# Designing a minibinder for an anti-sigma regulatory factor

The target is an anti-sigma regulatory factor (Ser/Thr protein kinase) from Pseudonocardiaceae.

Target sequence: MQPQEPGRLPPTAVWTWAESLPDLAADVVTDADLTQPYLHVPVEVLPSRLAPLRSRVLDWTYAVGLLEHERQDIVMATDEALSNAMEHAFPDGMGKLTLFAARDRLARAVHVVVSDNGTWAAPLSPSAGRGMGLAMMDRLADVFDLHHDERGTTVVLRWSRRANA

Starting binder: HRPGRPYRISIEEEGRLFNFYVARGPDSNALYIVDADDVDDDDVDFDDVPEDDLRVIDDDNLGGDESVAGISIYLLVAILQEYVREEIRRQ

Here is the predicted structure of the unmutated complex.
Amino acid sequence: MQPQEPGRLPPTAVWTWAESLPDLAADVVTDADLTQPYLHVPVEVLPSRLAPLRSRVLDWTYAVGLLEHERQDIVMATDEALSNAMEHAFPDGMGKLTLFAARDRLARAVHVVVSDNGTWAAPLSPSAGRGMGLAMMDRLADVFDLHHDERGTTVVLRWSRRANA
Amino acid sequence: HRPGRPYRISIEEEGRLFNFYVARGPDSNALYIVDADDVDDDDVDFDDVPEDDLRVIDDDNLGGDESVAGISIYLLVAILQEYVREEIRRQ
């Protein structure tokens, strides 16, 4: 038997995972249209896992029929969020990251959720906290929300559907 | 298109939830931060926020060779966590 493909886990796994999320992200997941293409990909923390995740995001953007500039913005913003989590959330190199991507039930937006169970420990040096950052996320996503607590960090990105011109 | 659009950053510490709206100021060399409880709606105009309710992070506040223009999300979260911890200690 072949293992189930990552990124298309059963909806019950999605709902169970959503119960662990902060309210802002849980609302996104419960409002998602899982009858359309979506991603729900739990990943153990290894830097080599970023390229396959980037490819999955790009494929998903095609499957849901996004415009080309939307696809580029989504892939870049998601890659930044994944990179931040991989680089900073797990100072001991252990933990779990989940990528979720879906269109909402009213088809007015798509969302990406990146959630980790890391500590995001403060850097010992001021310069150690540098990375691609907030300015890039601001340019690329319509909405950027973040929640941090003792259980981890959750980033929510949103792109609202534009009216056809 | 999206200059100055506020971010919402929530920090939960010791069971208490703190919500912040964050935006870049003019010229992108400062971040303006307001507690969501200090504003009446989610459509924040930072020019209308009273100075006593507005926190500002600029290059001078970061010290050394840090820069607001290139600030990472990680560093911003760490700064906001420290604000939250200080507020909890005060209460």

Every structure and effect described here comes from computational prediction rather than measurement.

## Arg2 to Asp, Glu66 to Val

Problem: Are the binder swaps Arg2 to Asp and Glu66 to Val expected to increase affinity?

Solution: No; no change is expected, so the starting design remains the reference, the design to beat. Loop residue 66 keeps touching target Pro126 but loses a hydrogen bond to target Ser127 and a salt bridge to target Arg130, suggesting that both are dispensable. Binder Arg2 has only a glancing contact to lose.

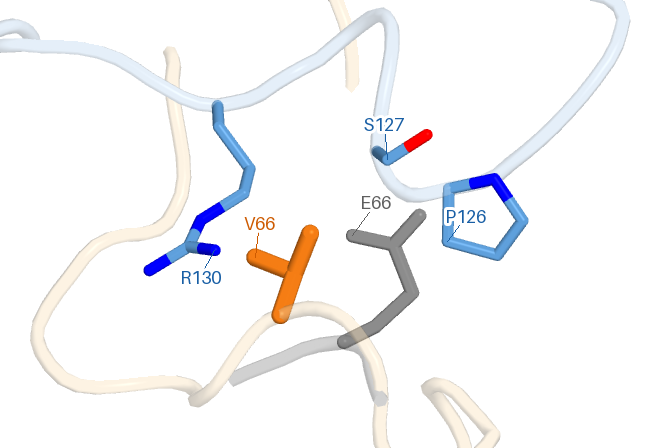
Glu66 to Val, with the old side chain gray, the new one orange, and target Pro126, Ser127 and Arg130 blue. The close-ups each come from a single predicted structure, whose polar contacts are dashed; the discussion ignores those that don't recur across predictions.

## Glu12 to Tyr, Arg24 to Ile

Problem: Do Glu12 to Tyr and Arg24 to Ile strengthen binding?

Solution: No, predicted binding stays about the same. Tyrosine removes a negative charge beside target Asp149 and keeps the backbone hydrogen bond to target His148. Isoleucine adds contact with target Leu134, yet the pair brings no net benefit.

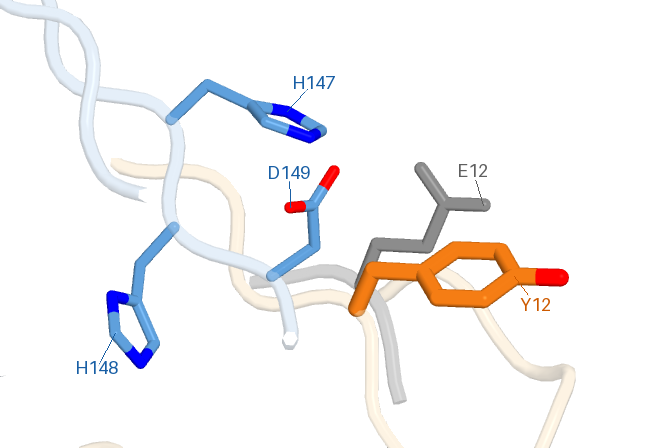
Glu12 to Tyr beside target His147, His148 and Asp149.

## Ile73 to Leu, Leu75 to Ser

Problem: Should the candidate with Ile73 to Leu and Leu75 to Ser count as a gain-of-binding variant?

Solution: No, it is predicted to be neutral. In the binder's helix, Leu73 gives up target Leu134 for target Asn84, Trp120 and Leu146, perhaps an even trade. Position 75 makes no lasting contact either way.

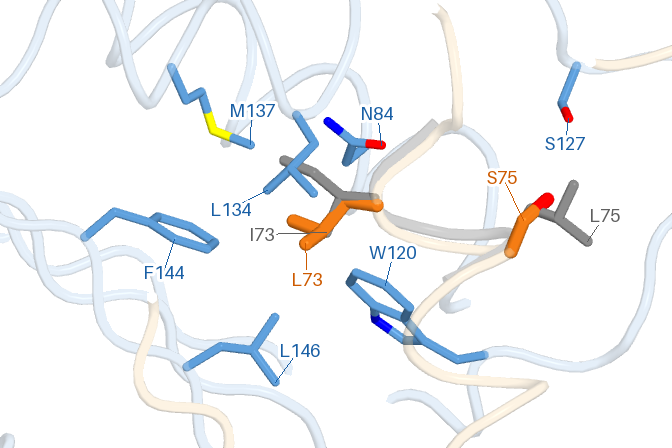
Ile73 to Leu and Leu75 to Ser, with target Asn84, Trp120, Leu134, Met137, Phe144 and Leu146.

## Tyr7 to His, Leu75 to Gln

Problem: Suppose we swap Tyr7 to His and Leu75 to Gln. Is that an upgrade?

Solution: Yes, a predicted upgrade, and this candidate becomes the reference. On the binder's first strand, His7 still rests against target Leu134 and Phe144 and hydrogen-bonds to target Asp138. Its smaller ring also bonds to the backbone of target Phe144, which may suit this partly polar site. Gln75 replaces a greasy side chain without engaging the target. The swaps arrive together, so neither earns sole credit.

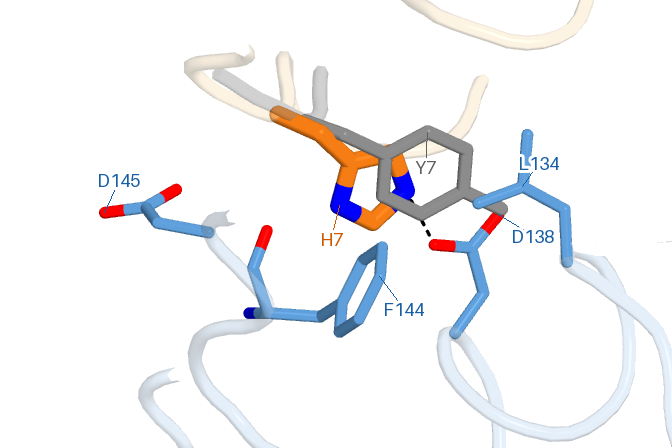
Tyr7 to His among target Leu134, Asp138, Phe144 and Asp145.

## Asp65 to Gly, Gly70 to Asn

Problem: Would Asp65 to Gly and Gly70 to Asn be a step backward?

Solution: No, the prediction is more like standing still. Both lie in a binder loop and have little contact at stake: only Gly70 brushes target Gly129, and neither replacement settles against the target.

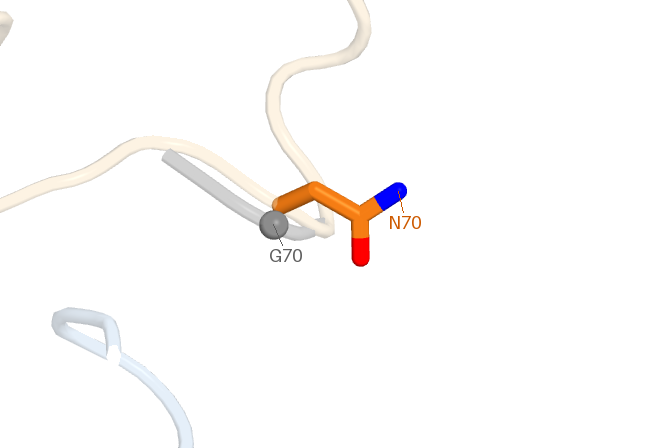
Gly70 to Asn, with no target residue near enough to draw.

## Gly70 to Asn, Val77 to Ala

Problem: Do Gly70 to Asn and Val77 to Ala weaken the interaction?

Solution: No, the modelled interaction is essentially unaffected. The shorter Ala77 loses target His148 but keeps target Trp120 and Leu146, while Asn70 only skims the surface. The binder shifts, and a new hydrogen bond from its Ser72 to target Asn84 may help offset lost packing.

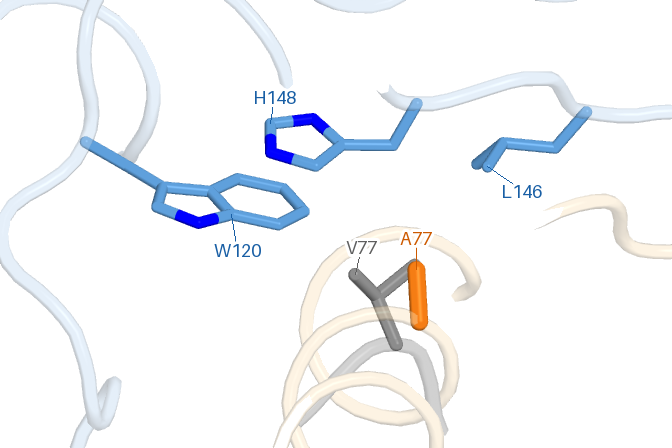
Val77 to Ala facing target Trp120, Leu146 and His148.

## Arg24 to Val, Ser72 to Gln

Problem: Are Arg24 to Val and Ser72 to Gln expected to raise affinity?

Solution: No; no change is expected. On the binder's second strand, position 24 trades target Ala135 for neighboring Leu134. The longer Gln72 reaches further across the target but still only grazes it.

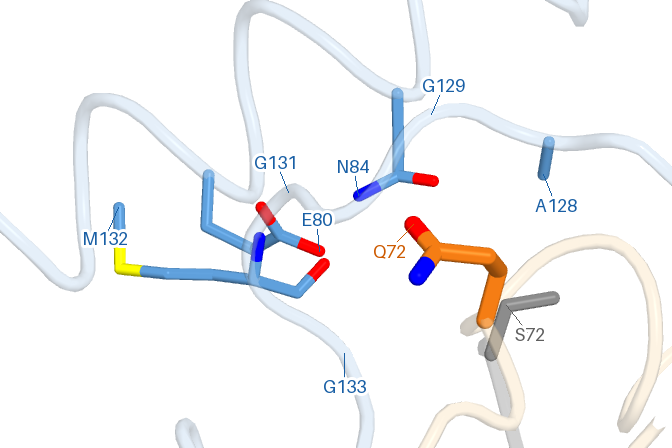
Ser72 to Gln near target Glu80, Gly129, Gly131, Met132 and Gly133.

## Glu66 to Leu, Ile73 to Val

Problem: Do Glu66 to Leu and Ile73 to Val strengthen binding?

Solution: No, computed binding holds about level. Leu66 lies along the target loop from Leu124 to Pro126. Val73 loses target Met137 but gains packing and a backbone hydrogen bond with target Met132. New contacts, then, need not improve a design.

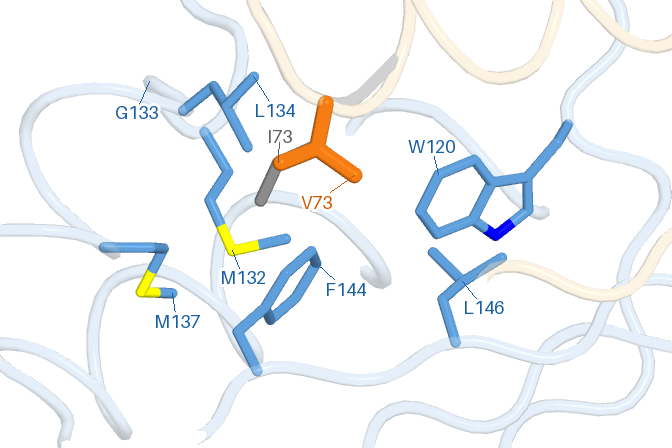
Ile73 to Val among target Trp120, Met132, Met137 and Phe144.

## Glu12 to Arg, Tyr74 to Val

Problem: Do Glu12 to Arg and Tyr74 to Val make a gain-of-binding variant?

Solution: No, the predicted effect is neutral. Arginine puts a positive charge near target Asp149 but forms no salt bridge. Valine loses a hydrogen bond to the backbone of target Ala122, yet still touches target His88, Trp120 and Pro123, which may suffice.

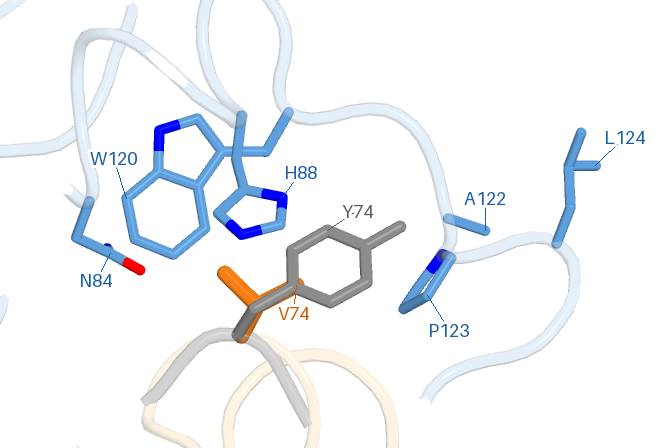
Tyr74 to Val beside target His88, Trp120, Ala122 and Pro123.

## Arg8 to Lys, Tyr74 to Trp

Problem: Suppose we swap Arg8 to Lys and Tyr74 to Trp. Is that an upgrade?

Solution: No, the prediction is more of a wash. Lysine keeps the hydrogen bonds to target Asp145 and Leu146, which use the binder's backbone. Tryptophan bonds to target His88 but lets go of target Ala122 and Pro123.

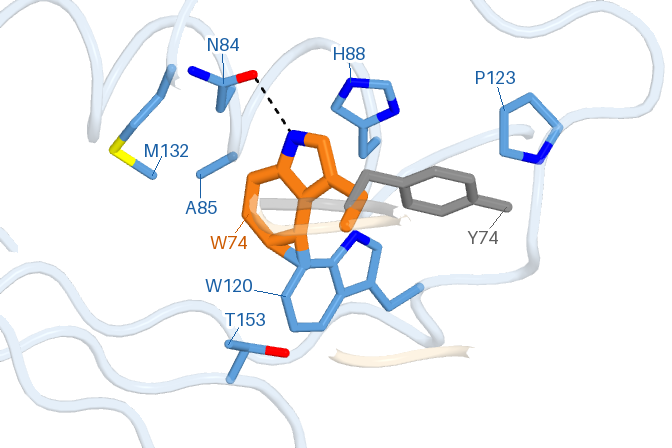
Tyr74 to Trp beside target His88, Trp120 and Pro123.

## Arg5 to Lys, Arg24 to Leu

Problem: Would Arg5 to Lys and Arg24 to Leu be a step backward?

Solution: No, a predicted step forward, and both swaps join the reference. In a binder loop, Arg5 leans on target Asp142 and Val143. Lys5 stays against the former, adds a salt bridge with target Asp138, and bonds to the backbones of target Asp138 and Ala141. Leu24 extends its predecessor's contact from target Ala135 onto hydrophobic Leu134. Isoleucine makes those same contacts in an earlier neutral pair, which hints that lysine matters without isolating it.

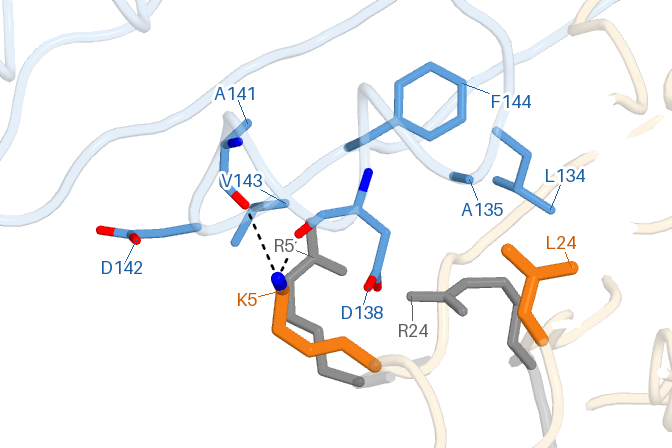
Arg5 to Lys and Arg24 to Leu, with target Leu134, Ala135, Asp138, Ala141 and Asp142.

## Lys5 to Tyr, His7 to Tyr

Problem: Do Lys5 to Tyr and His7 to Tyr weaken the interaction?

Solution: Yes, the modelled interaction weakens, so the reference stands. Uncharged Tyr5 loses the lysine's salt bridge and hydrogen bonds. Tyr7 still packs but lacks histidine's bond to the backbone of target Phe144. These polar losses plausibly outweigh a new salt bridge from binder Arg2 to target Asp138.

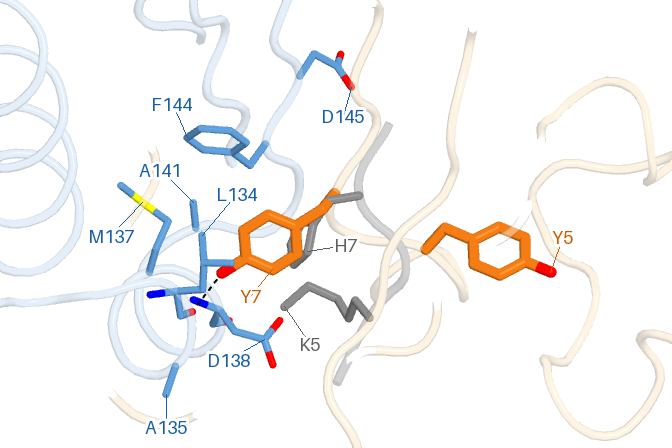
Lys5 to Tyr and His7 to Tyr, with target Leu134, Asp138, Ala141 and Phe144.

## Leu17 to Phe, Ile71 to Met

Problem: Are Leu17 to Phe and Ile71 to Met expected to increase affinity?

Solution: No; a decrease is expected, and the candidate is dropped. Phe17, on the second strand, gains packing against target His147. Loop residue 71 keeps its backbone bond to target Leu134 but stops packing there, so branched isoleucine may fit better than flexible methionine. Binder Lys5 also loses its salt bridge, and either swap could be responsible.

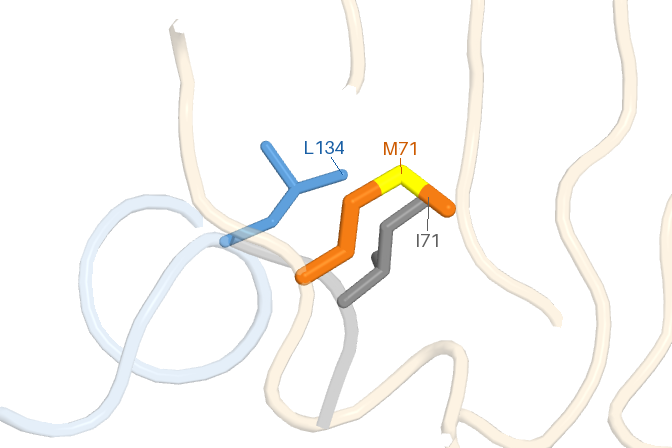
Ile71 to Met beside target Leu134.

## Glu51 to Asp, Glu66 to Ile

Problem: Do Glu51 to Asp and Glu66 to Ile strengthen binding?

Solution: No, predicted binding hardly moves. Loop position 51 never engages the target. Ile66 settles against target Leu124 and Pro126, but covering this loop again seems to earn little.

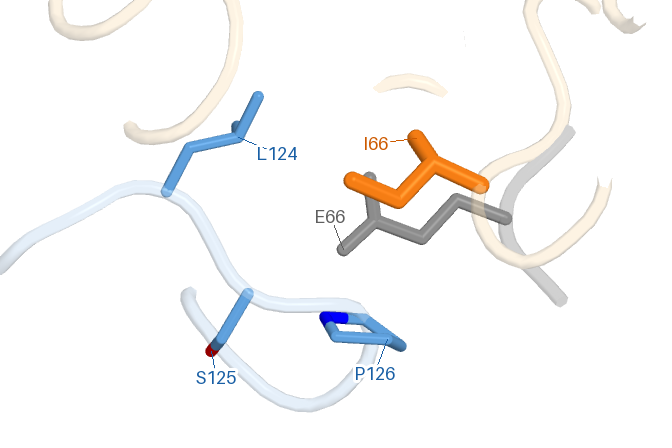
Glu66 to Ile along target Leu124, Ser125 and Pro126.

## Glu66 to Ile, Gly70 to Asn

Problem: Should Glu66 to Ile with Gly70 to Asn count as a gain of binding?

Solution: No, the computed effect is neutral. Ile66 meets the same target loop, and Asn70 brushes target Gly131 and Met132. Losses elsewhere, including binder Ile73's contact with target Leu134, may cancel any benefit.

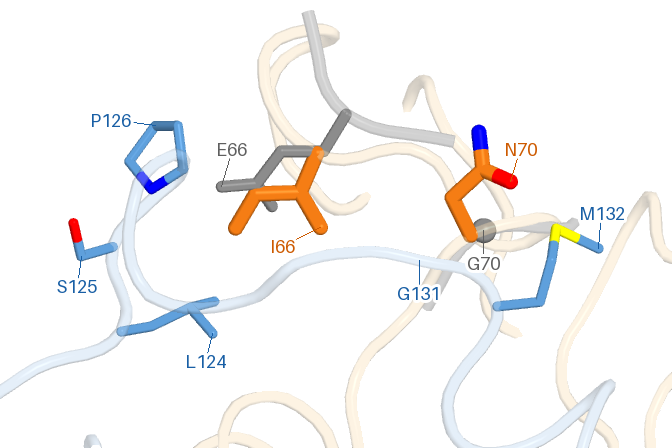
Glu66 to Ile and Gly70 to Asn near target Leu124, Pro126, Gly131 and Met132.

## Ala30 to Glu, Asp65 to Gly

Problem: Suppose we swap Ala30 to Glu and Asp65 to Gly. Is that an upgrade?

Solution: No, a wash is predicted. Neither binder loop position holds onto the target before or after, which probably explains it.

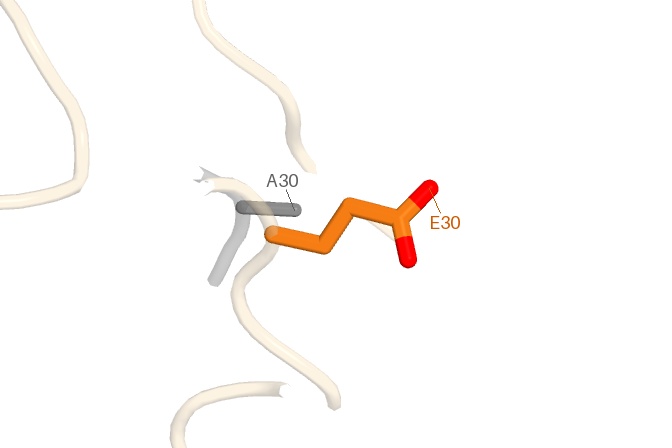
Ala30 to Glu, with no target residue close enough to show.

## Glu12 to Gln, Tyr74 to Glu

Problem: Would Glu12 to Gln and Tyr74 to Glu be a step backward?

Solution: No, predicted binding stands about still. Gln12 preserves the backbone bond to target His148. Glu74 hydrogen-bonds to target His88 but abandons the target stretch from Trp120 to Pro123. The contacts do not explain why that loss is tolerated.

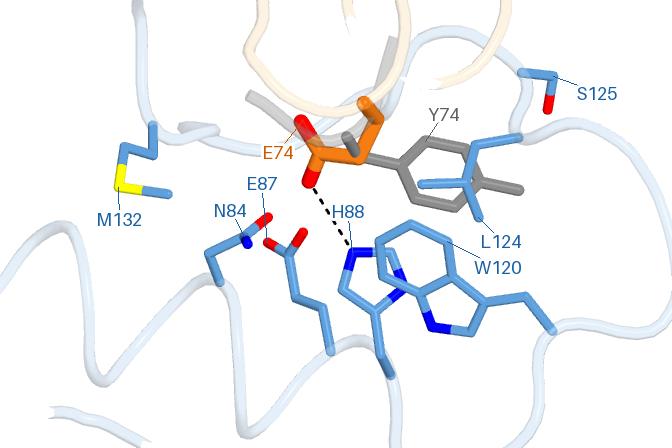
Tyr74 to Glu near target Glu87, His88 and Trp120.

## What this target wants

The best design carries Arg5 to Lys, Tyr7 to His, Arg24 to Leu and Leu75 to Gln. It is predicted to bind far better than the start, through a confidently modelled interface.

Final binder: HRPGKPHRISIEEEGRLFNFYVALGPDSNALYIVDADDVDDDDVDFDDVPEDDLRVIDDDNLGGDESVAGISIYQLVAILQEYVREEIRRQ

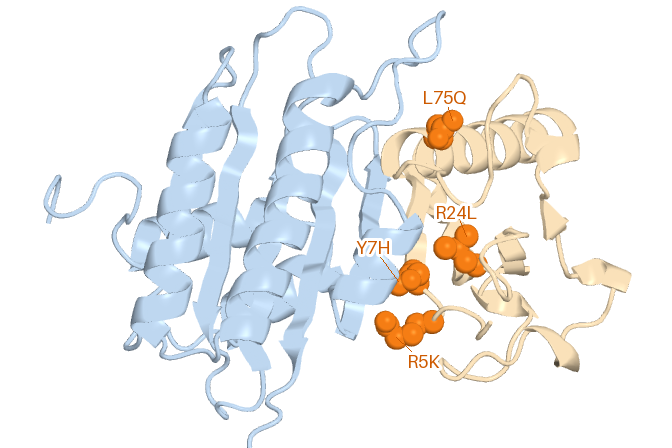
The final complex, with the target pale blue, the binder pale orange and the changed side chains as orange spheres.

The predictions favor polar partners around target Asp138: a salt-bridging lysine at binder position 5 and a hydrogen-bonding histidine at 7. Around target Leu134 they favor aliphatic side chains, supplied by binder Leu24, Ile71, Ile73 and Leu76. Because all swaps come in pairs, these individual preferences are inferences.

Binder positions 8, 10 and 12 pair through their backbones with target Leu146 and His148, which may explain why 8 and 12 tolerate the replacements tried. From the helix, binder Ile73, Tyr74 and Val77 cover target Trp120, while Gln81 hydrogen-bonds to target His148. Positions 73 and 77 accept other aliphatic residues, and 74 accepts widely different ones.

The predictions argue against tyrosines at 5 and 7 together, and against Phe17 with Met71; both candidates lose the salt bridge from position 5. They show no reward for candidates that remove the negative charge at 12 or add hydrophobic contact at 66.